Interviewer: What is the target, and where is its site?

Designer: It is a bacterial protein containing a PadR transcription regulator N-terminal domain. The site is mostly helical, with some loop and strand, and the binder is a nanobody. Every structure and binding outcome here comes from computation rather than experiment.

Interviewer: The target sequence is: MTLALRGPFEATLLATVAALGDGASGLDVRRVIAERTGRSYAVGGIYTGLQRLETKGFVVARTDEPRAIRGGRTRRLFSITAIGVRALDDFRHRATLSWSLPSSLTPDPA

The starting nanobody, numbered sequentially rather than by an antibody scheme, is: EVQLVESGGGLVQPGGSLTLSCAASGFTFSKALMAWYRQAPGKKRELVAGIYSERPIAYDDSVKGRFTISRDNAKNSVYLQMNSLRAEDTAVYYCARFDFGAAVGFLWVWGQGTLVTVSS

Structure prediction before any mutation:
Amino acid sequence: MTLALRGPFEATLLATVAALGDGASGLDVRRVIAERTGRSYAVGGIYTGLQRLETKGFVVARTDEPRAIRGGRTRRLFSITAIGVRALDDFRHRATLSWSLPSSLTPDPA
Amino acid sequence: EVQLVESGGGLVQPGGSLTLSCAASGFTFSKALMAWYRQAPGKKRELVAGIYSERPIAYDDSVKGRFTISRDNAKNSVYLQMNSLRAEDTAVYYCARFDFGAAVGFLWVWGQGTLVTVSS
């Protein structure tokens, strides 16, 4: 029922988690989105979106060990799942069909 | 510039084994999400296996237990060990790197592909 990305924002969050590699914090996700797109989203919106992705099974989260982050806050770290990778692929396919964008954004082999 | 070069494909008999390799350059390899995809004749390109760092994150159900994805960060390479090959594994295999792109945020960067044919 809720096994799809709702729209561009959820897709951007999930893709950013995938691009950051294993164990992305919400603050890192926010920073990369701002660096790559020029858009600065509210921190609360980032975490709400990541929680929705976790509920859908597209990411898993773990908590950093408190002693590994001396003097810092405990952080949740997110990693994409197999279901998440497939959700990104499905979203890209649907977006290509729904948009006038050329398929050159995802080159096909000759 | 980002480049991915697959190798190791060929003709193999059912039950045989192959190791595919993907040499990567032009990016910070050690944290990138890497994957193998395959495209059989008349089918869309589909995920075979994915890997973060040195931790596999996905295998397609049809290859679970037969294929193993791994990476060697010192050599900037990703591997796919394929055992117990079947005719249905015949496909062009693509190494892929996930990349953050424009506002919608996702592209796979593909290699040229390497053909695996499983036939008697």

The first step mutates the binder with R55Y+F100D+F106L. What do the original residues touch?

Designer: R55 in CDR2 forms a salt bridge with target D22. In CDR3, F100 rests against target T12, I33, R36 and T37, and F106 against A11, A15, L88, F91 and R92. The variant is predicted to bind much more weakly and cannot be placed reliably. Lost charge pairing and aromatic packing may both contribute. The starting design remains the baseline, the best so far.

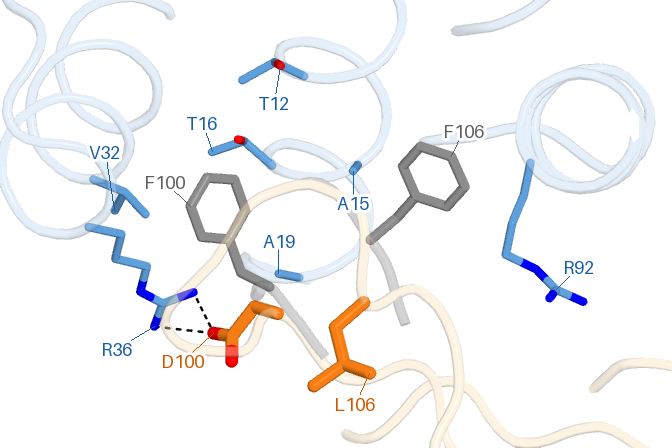
F100D+F106L near target T12, A15, R36 and R92, with old side chains gray, new ones orange and target residues blue. Throughout, dashed lines are the polar contacts of just the one model drawn; the text goes by what most predictions agree on, which may be fewer bonds.

Interviewer: What about Y52N?

Designer: Y52 in CDR2 lies against target A18, G21, D22, S79 and I80, hydrogen bonding to the I80 backbone. The mutation is expected to reduce affinity. Its contacts are uncertain, but asparagine is probably too small to span that patch.

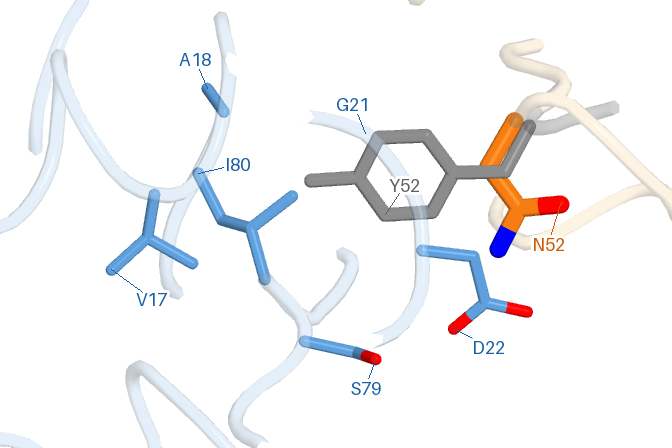
Y52N laid onto the earlier pose, with target A18, G21, D22 and I80.

Interviewer: And Y52F, at the same patch?

Designer: The modelled interaction gets weaker, with no dependable pose. Only the hydroxyl is removed, which suggests that tyrosine's hydrogen bond matters.

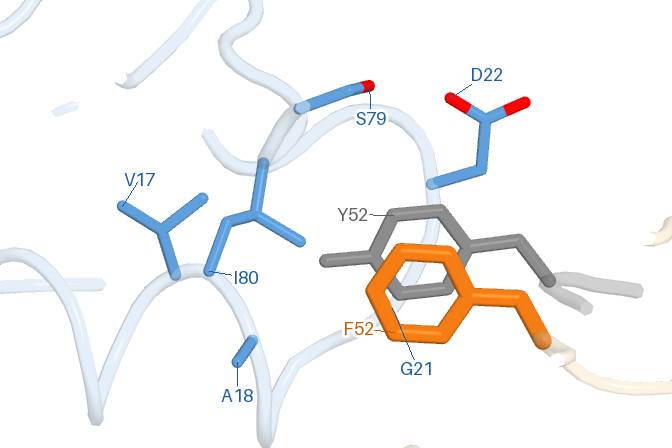
Y52F beside target A18, D22 and I80.

Interviewer: What does F98L+G105M do?

Designer: Both sit in CDR3, where F98 covers target A15, A18 and L88, and G105 grazes A15. The predicted effect is strongly negative, and the geometry is unresolved. Leucine may underfill this hydrophobic patch, or methionine may crowd a loop that needs glycine's flexibility.

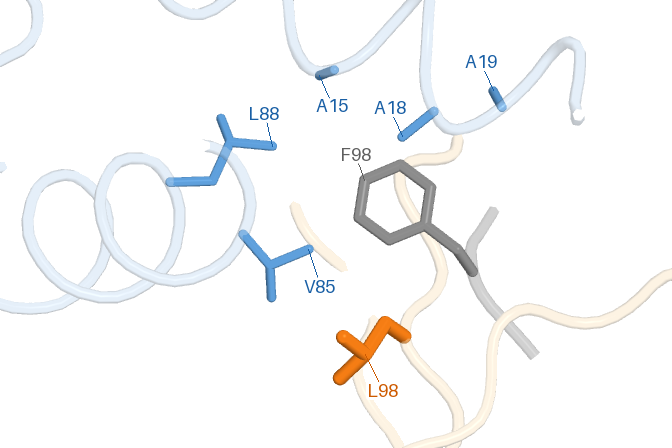
F98L with target A15, A18, A19 and L88.

Interviewer: How does K31R fare?

Designer: K31 in CDR1 only brushes target L20 and G21. The variant is predicted to bind more weakly and has no reliable placement. The charge is unchanged, and such faint contacts do not explain the loss.

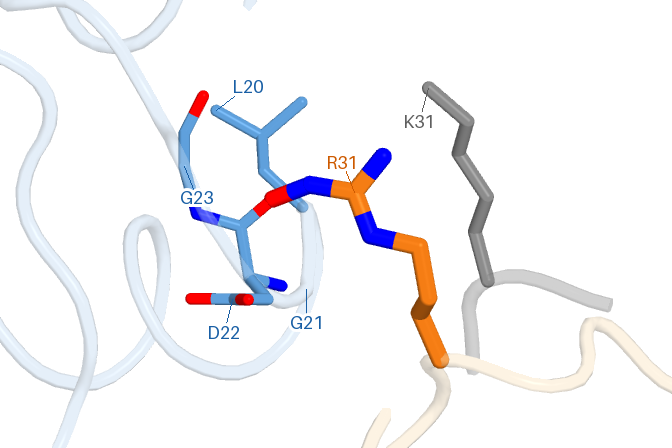
K31R near target L20, G21 and D22.

Interviewer: What happens with I57T+F100L+L107G?

Designer: I57 in CDR2 skims target I80, A82 and V85. F100 has its packing around target R36 plus a backbone hydrogen bond to it, and L107 in CDR3 touches target L105. The combination is expected to enhance affinity and becomes the baseline.

The pose shifts. L100 keeps the bond and packs against target A15, A19 and R36, while T57 and G107 make only light contact. The backbone of binder F106 gains a hydrogen bond to target R92, although binder R55 approaches the like-charged target R62. The nanobody may sit better overall, but no single mutation can take the credit.

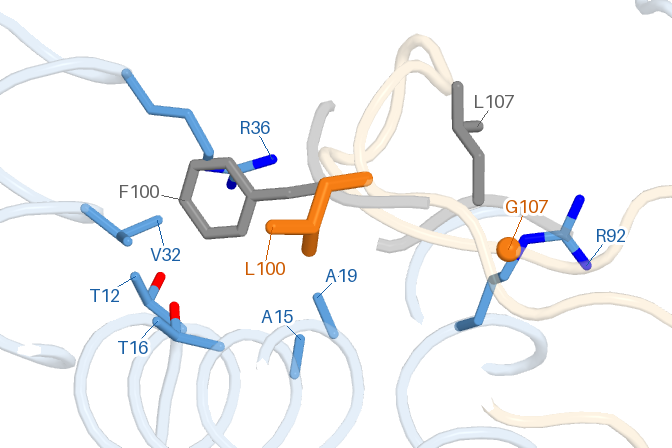
F100L+L107G with target A15, A19, R36 and R92.

Interviewer: What does P56T change?

Designer: P56 in CDR2 has no consistent target contact. The mutation is predicted to be tolerated, with about the same binding, and is not kept. Threonine touches and hydrogen bonds to target D22, perhaps only repaying the cost of displacing water.

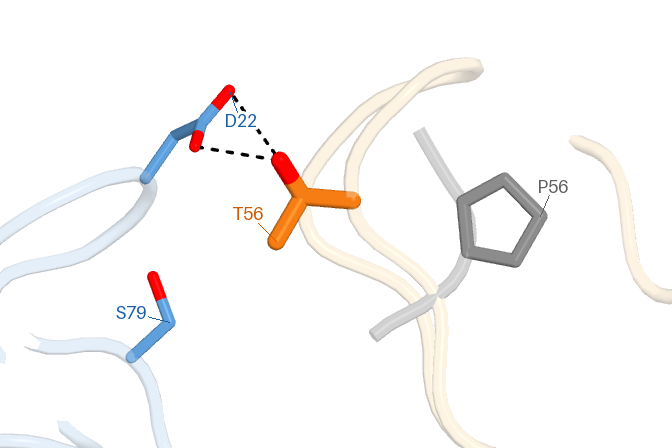
P56T near target D22 and S79, with the old binder laid onto the new pose.

Interviewer: And V104F?

Designer: V104 in CDR3 hardly reaches target R92 and A95. The variant is predicted to bind more tightly and becomes the baseline. F104 settles against target T12 and T37, and binder F106 gains packing against target A11. The larger ring plausibly covers surface that valine cannot.

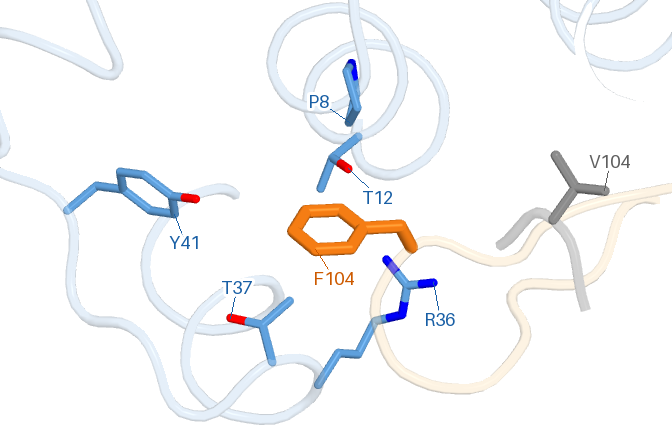
V104F near target T12, R36 and T37, with the old binder laid onto the new pose.

Interviewer: What follows from F106E?

Designer: F106 sits among target A11, A15, L88, F91 and R92. The mutation is predicted to be severely damaging. No trustworthy pose emerges, but putting a charge into this largely nonpolar pocket is probably costly, even with an arginine nearby.

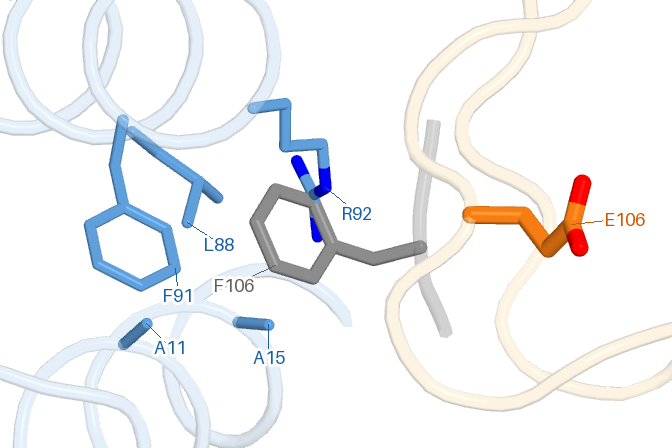
F106E among target A11, A15, L88, F91 and R92.

Interviewer: How about F104W?

Designer: F104 rests on target T12 and T37. Predicted binding is about unchanged, so phenylalanine stays. Tryptophan just brushes target W99, and binder F106 loses contact with target F91. The contacts do not explain why these losses cost so little.

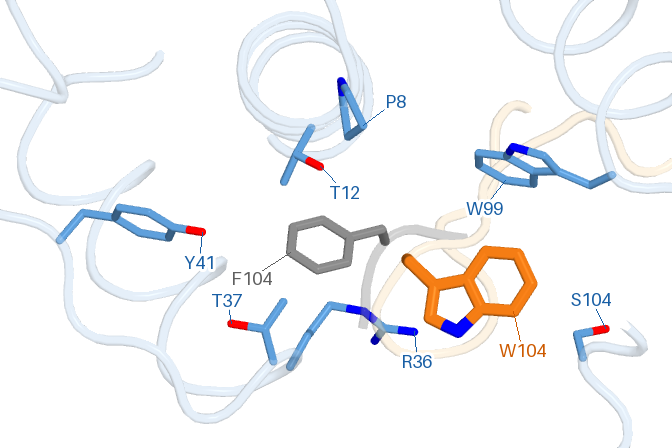
F104W with target T12, T37 and W99.

Interviewer: What does L33F+Y52L+F98D do?

Designer: L33 in CDR1 grazes target A18, I80 and V85. Y52 now hydrogen bonds to the backbone of target A18, and F98 covers target A15, A18, A19 and L88. The modelled interaction gets far weaker, leaving the contacts unclear. Aspartate on a hydrophobic patch is one suspect, though the mutations cannot be separated.

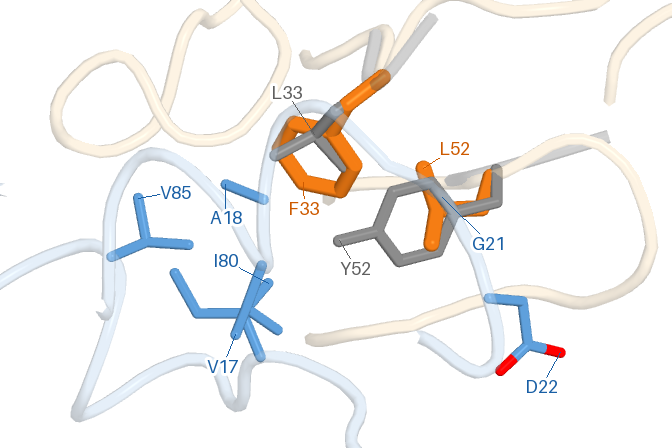
Y52L+L33F laid onto the earlier pose, with target A18, D22, I80 and V85.

Interviewer: And Y52Q+F98N+W108L?

Designer: Y52 and F98 have those same contacts, and W108 in CDR3 hydrogen bonds to target D89. This set is expected to reduce affinity sharply. There is no convincing pose, but removing three aromatic side chains probably sacrifices both packing and hydrogen bonds.

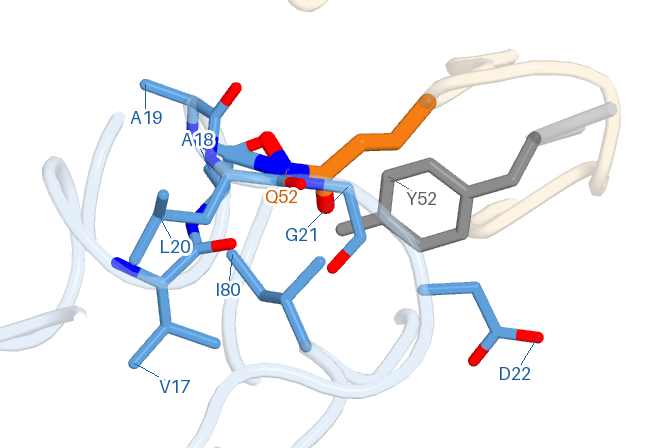
Y52Q beside target A18, G21, D22 and I80.

Interviewer: What about A58M+F106Y?

Designer: A58 in CDR2 touches target A82, and F106 occupies the pocket by target A15, L88 and R92. The predicted effect is positive, and both mutations join the baseline. M58 still touches A82. Y106 no longer packs against target A11 and F91, but keeps the rest and adds a hydrogen bond to the L88 backbone. That bond may help, as may methionine's larger surface.

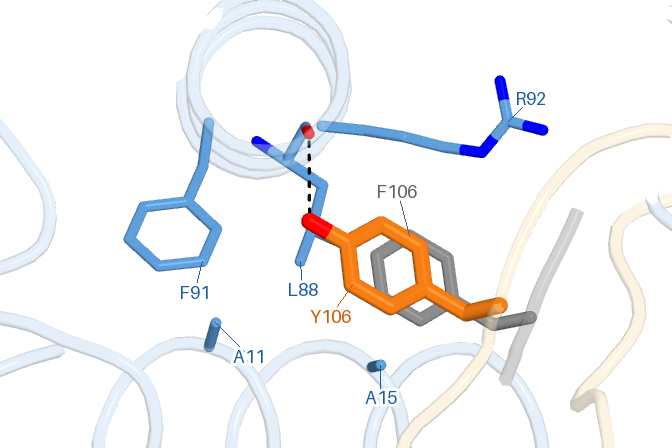
F106Y among target A11, A15, L88, F91 and R92.

Interviewer: How does Y106L fare?

Designer: It replaces the tyrosine lying against target A15, L88 and R92. The variant is predicted to bind much more weakly. Leucine retains only the backbone hydrogen bond to R92, so hydrophobicity alone seems insufficient without a ring's reach and shape.

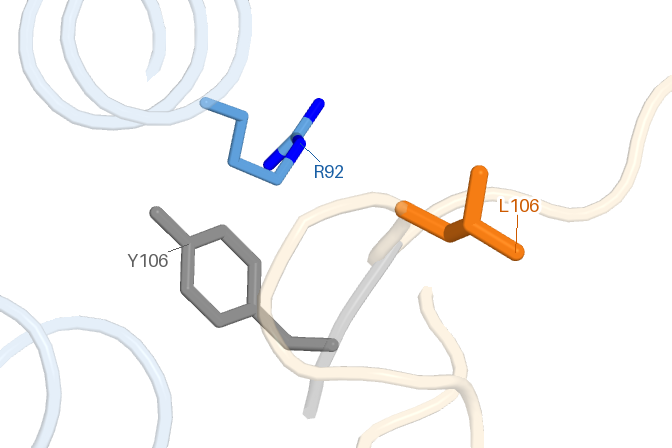
Y106L near target R92, with the old binder laid onto the new pose.

Interviewer: What happens with D99T+W108Y+V109L?

Designer: Of these CDR3 residues, only W108 has a steady contact, its bond to target D89. The predicted effect is roughly neutral, and the baseline stays. The pose shifts, yet Y108 touches and hydrogen bonds to D89, while T99 and L109 make no lasting contact. Tyrosine can apparently serve as the donor too.

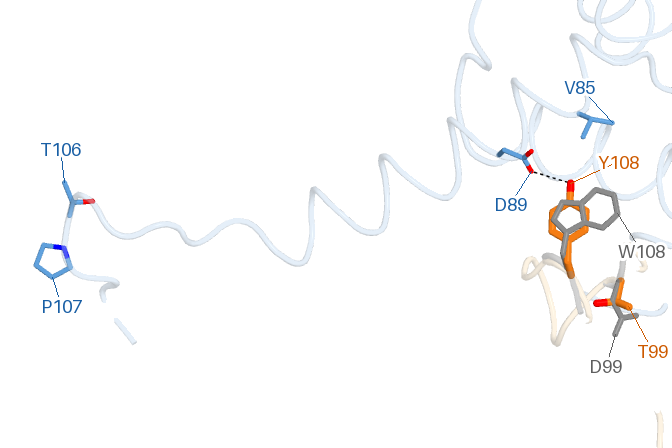
W108Y+D99T with target V85, D89, T106 and P107.

Interviewer: What does P56T do on this baseline?

Designer: P56 now lightly touches target D22 and S79. This time the mutation is predicted to be advantageous and is kept. T56 again touches and hydrogen bonds to D22. Elsewhere, binder F104 gains packing against target W99, and binder Y106 a hydrogen bond to the backbone of target R92. Since the same D22 bond brings no gain in the earlier step, the benefit probably depends on the surrounding design.

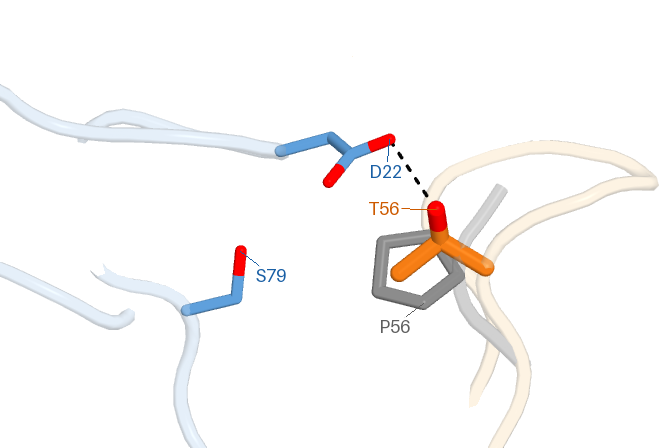
P56T beside target D22 and S79.

Interviewer: And Y52D?

Designer: Y52 lies against target A18, G21, D22 and I80, bonding to the A18 backbone. The modelled interaction gets weaker, so tyrosine stays. Aspartate touches G21 and D22 and bonds to the D22 backbone, but loses A18 and I80. Despite new packing by binder L33, E54 and M58, L100 loses its bond to target R36 and F104 leaves target W99. Shorter reach and repulsion from D22 may both contribute.

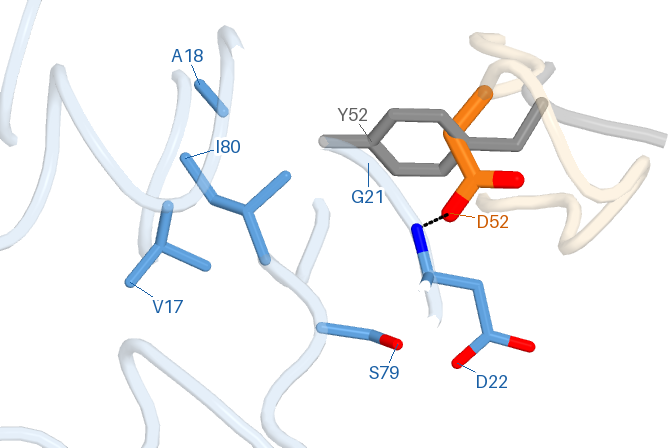
Y52D with target A18, G21, D22 and I80.

Interviewer: Which design comes out best overall?

Designer: The one carrying P56T+I57T+A58M+F100L+V104F+F106Y+L107G, which is predicted to bind far more tightly than the start. Its sequence is: EVQLVESGGGLVQPGGSLTLSCAASGFTFSKALMAWYRQAPGKKRELVAGIYSERTTMYDDSVKGRFTISRDNAKNSVYLQMNSLRAEDTAVYYCARFDLGAAFGYGWVWGQGTLVTVSS

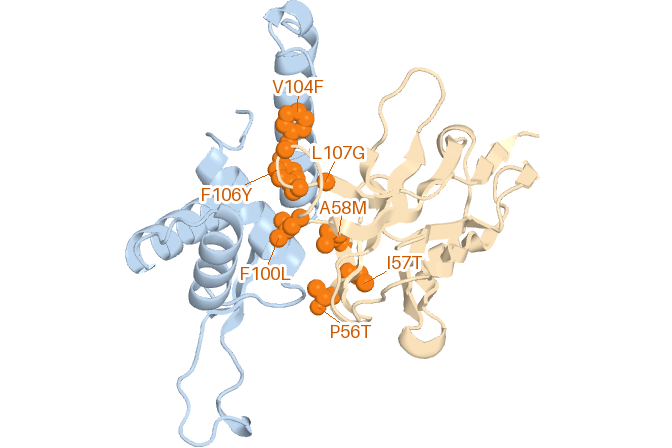
The whole final complex, with the target pale blue, the binder pale orange and side chains that differ from the start as orange spheres.

Interviewer: What does this target want from a binder?

Designer: The predictions favor aromatic rings at binder positions 98 and 106, over the hydrophobic surface around target A15 and L88, and tyrosine at 52, combining packing with a bond to the target backbone. Position 104 suits phenylalanine or tryptophan. L100 and M58 fit, though neither is tested alone.

Polar contacts surround that core. Binder Y37 and an aromatic donor at 108 hydrogen bond to target D89, and binder T56 to target D22, while framework K44 and D60 form salt bridges with target D90 and R86, respectively. The CDR3 backbone bonds to target R36 and R92. The predictions argue against replacing binder Y52, against K31R, and against leucine or glutamate at 106. They also disfavor smaller or polar residues at 98, although that evidence comes only from combined mutations.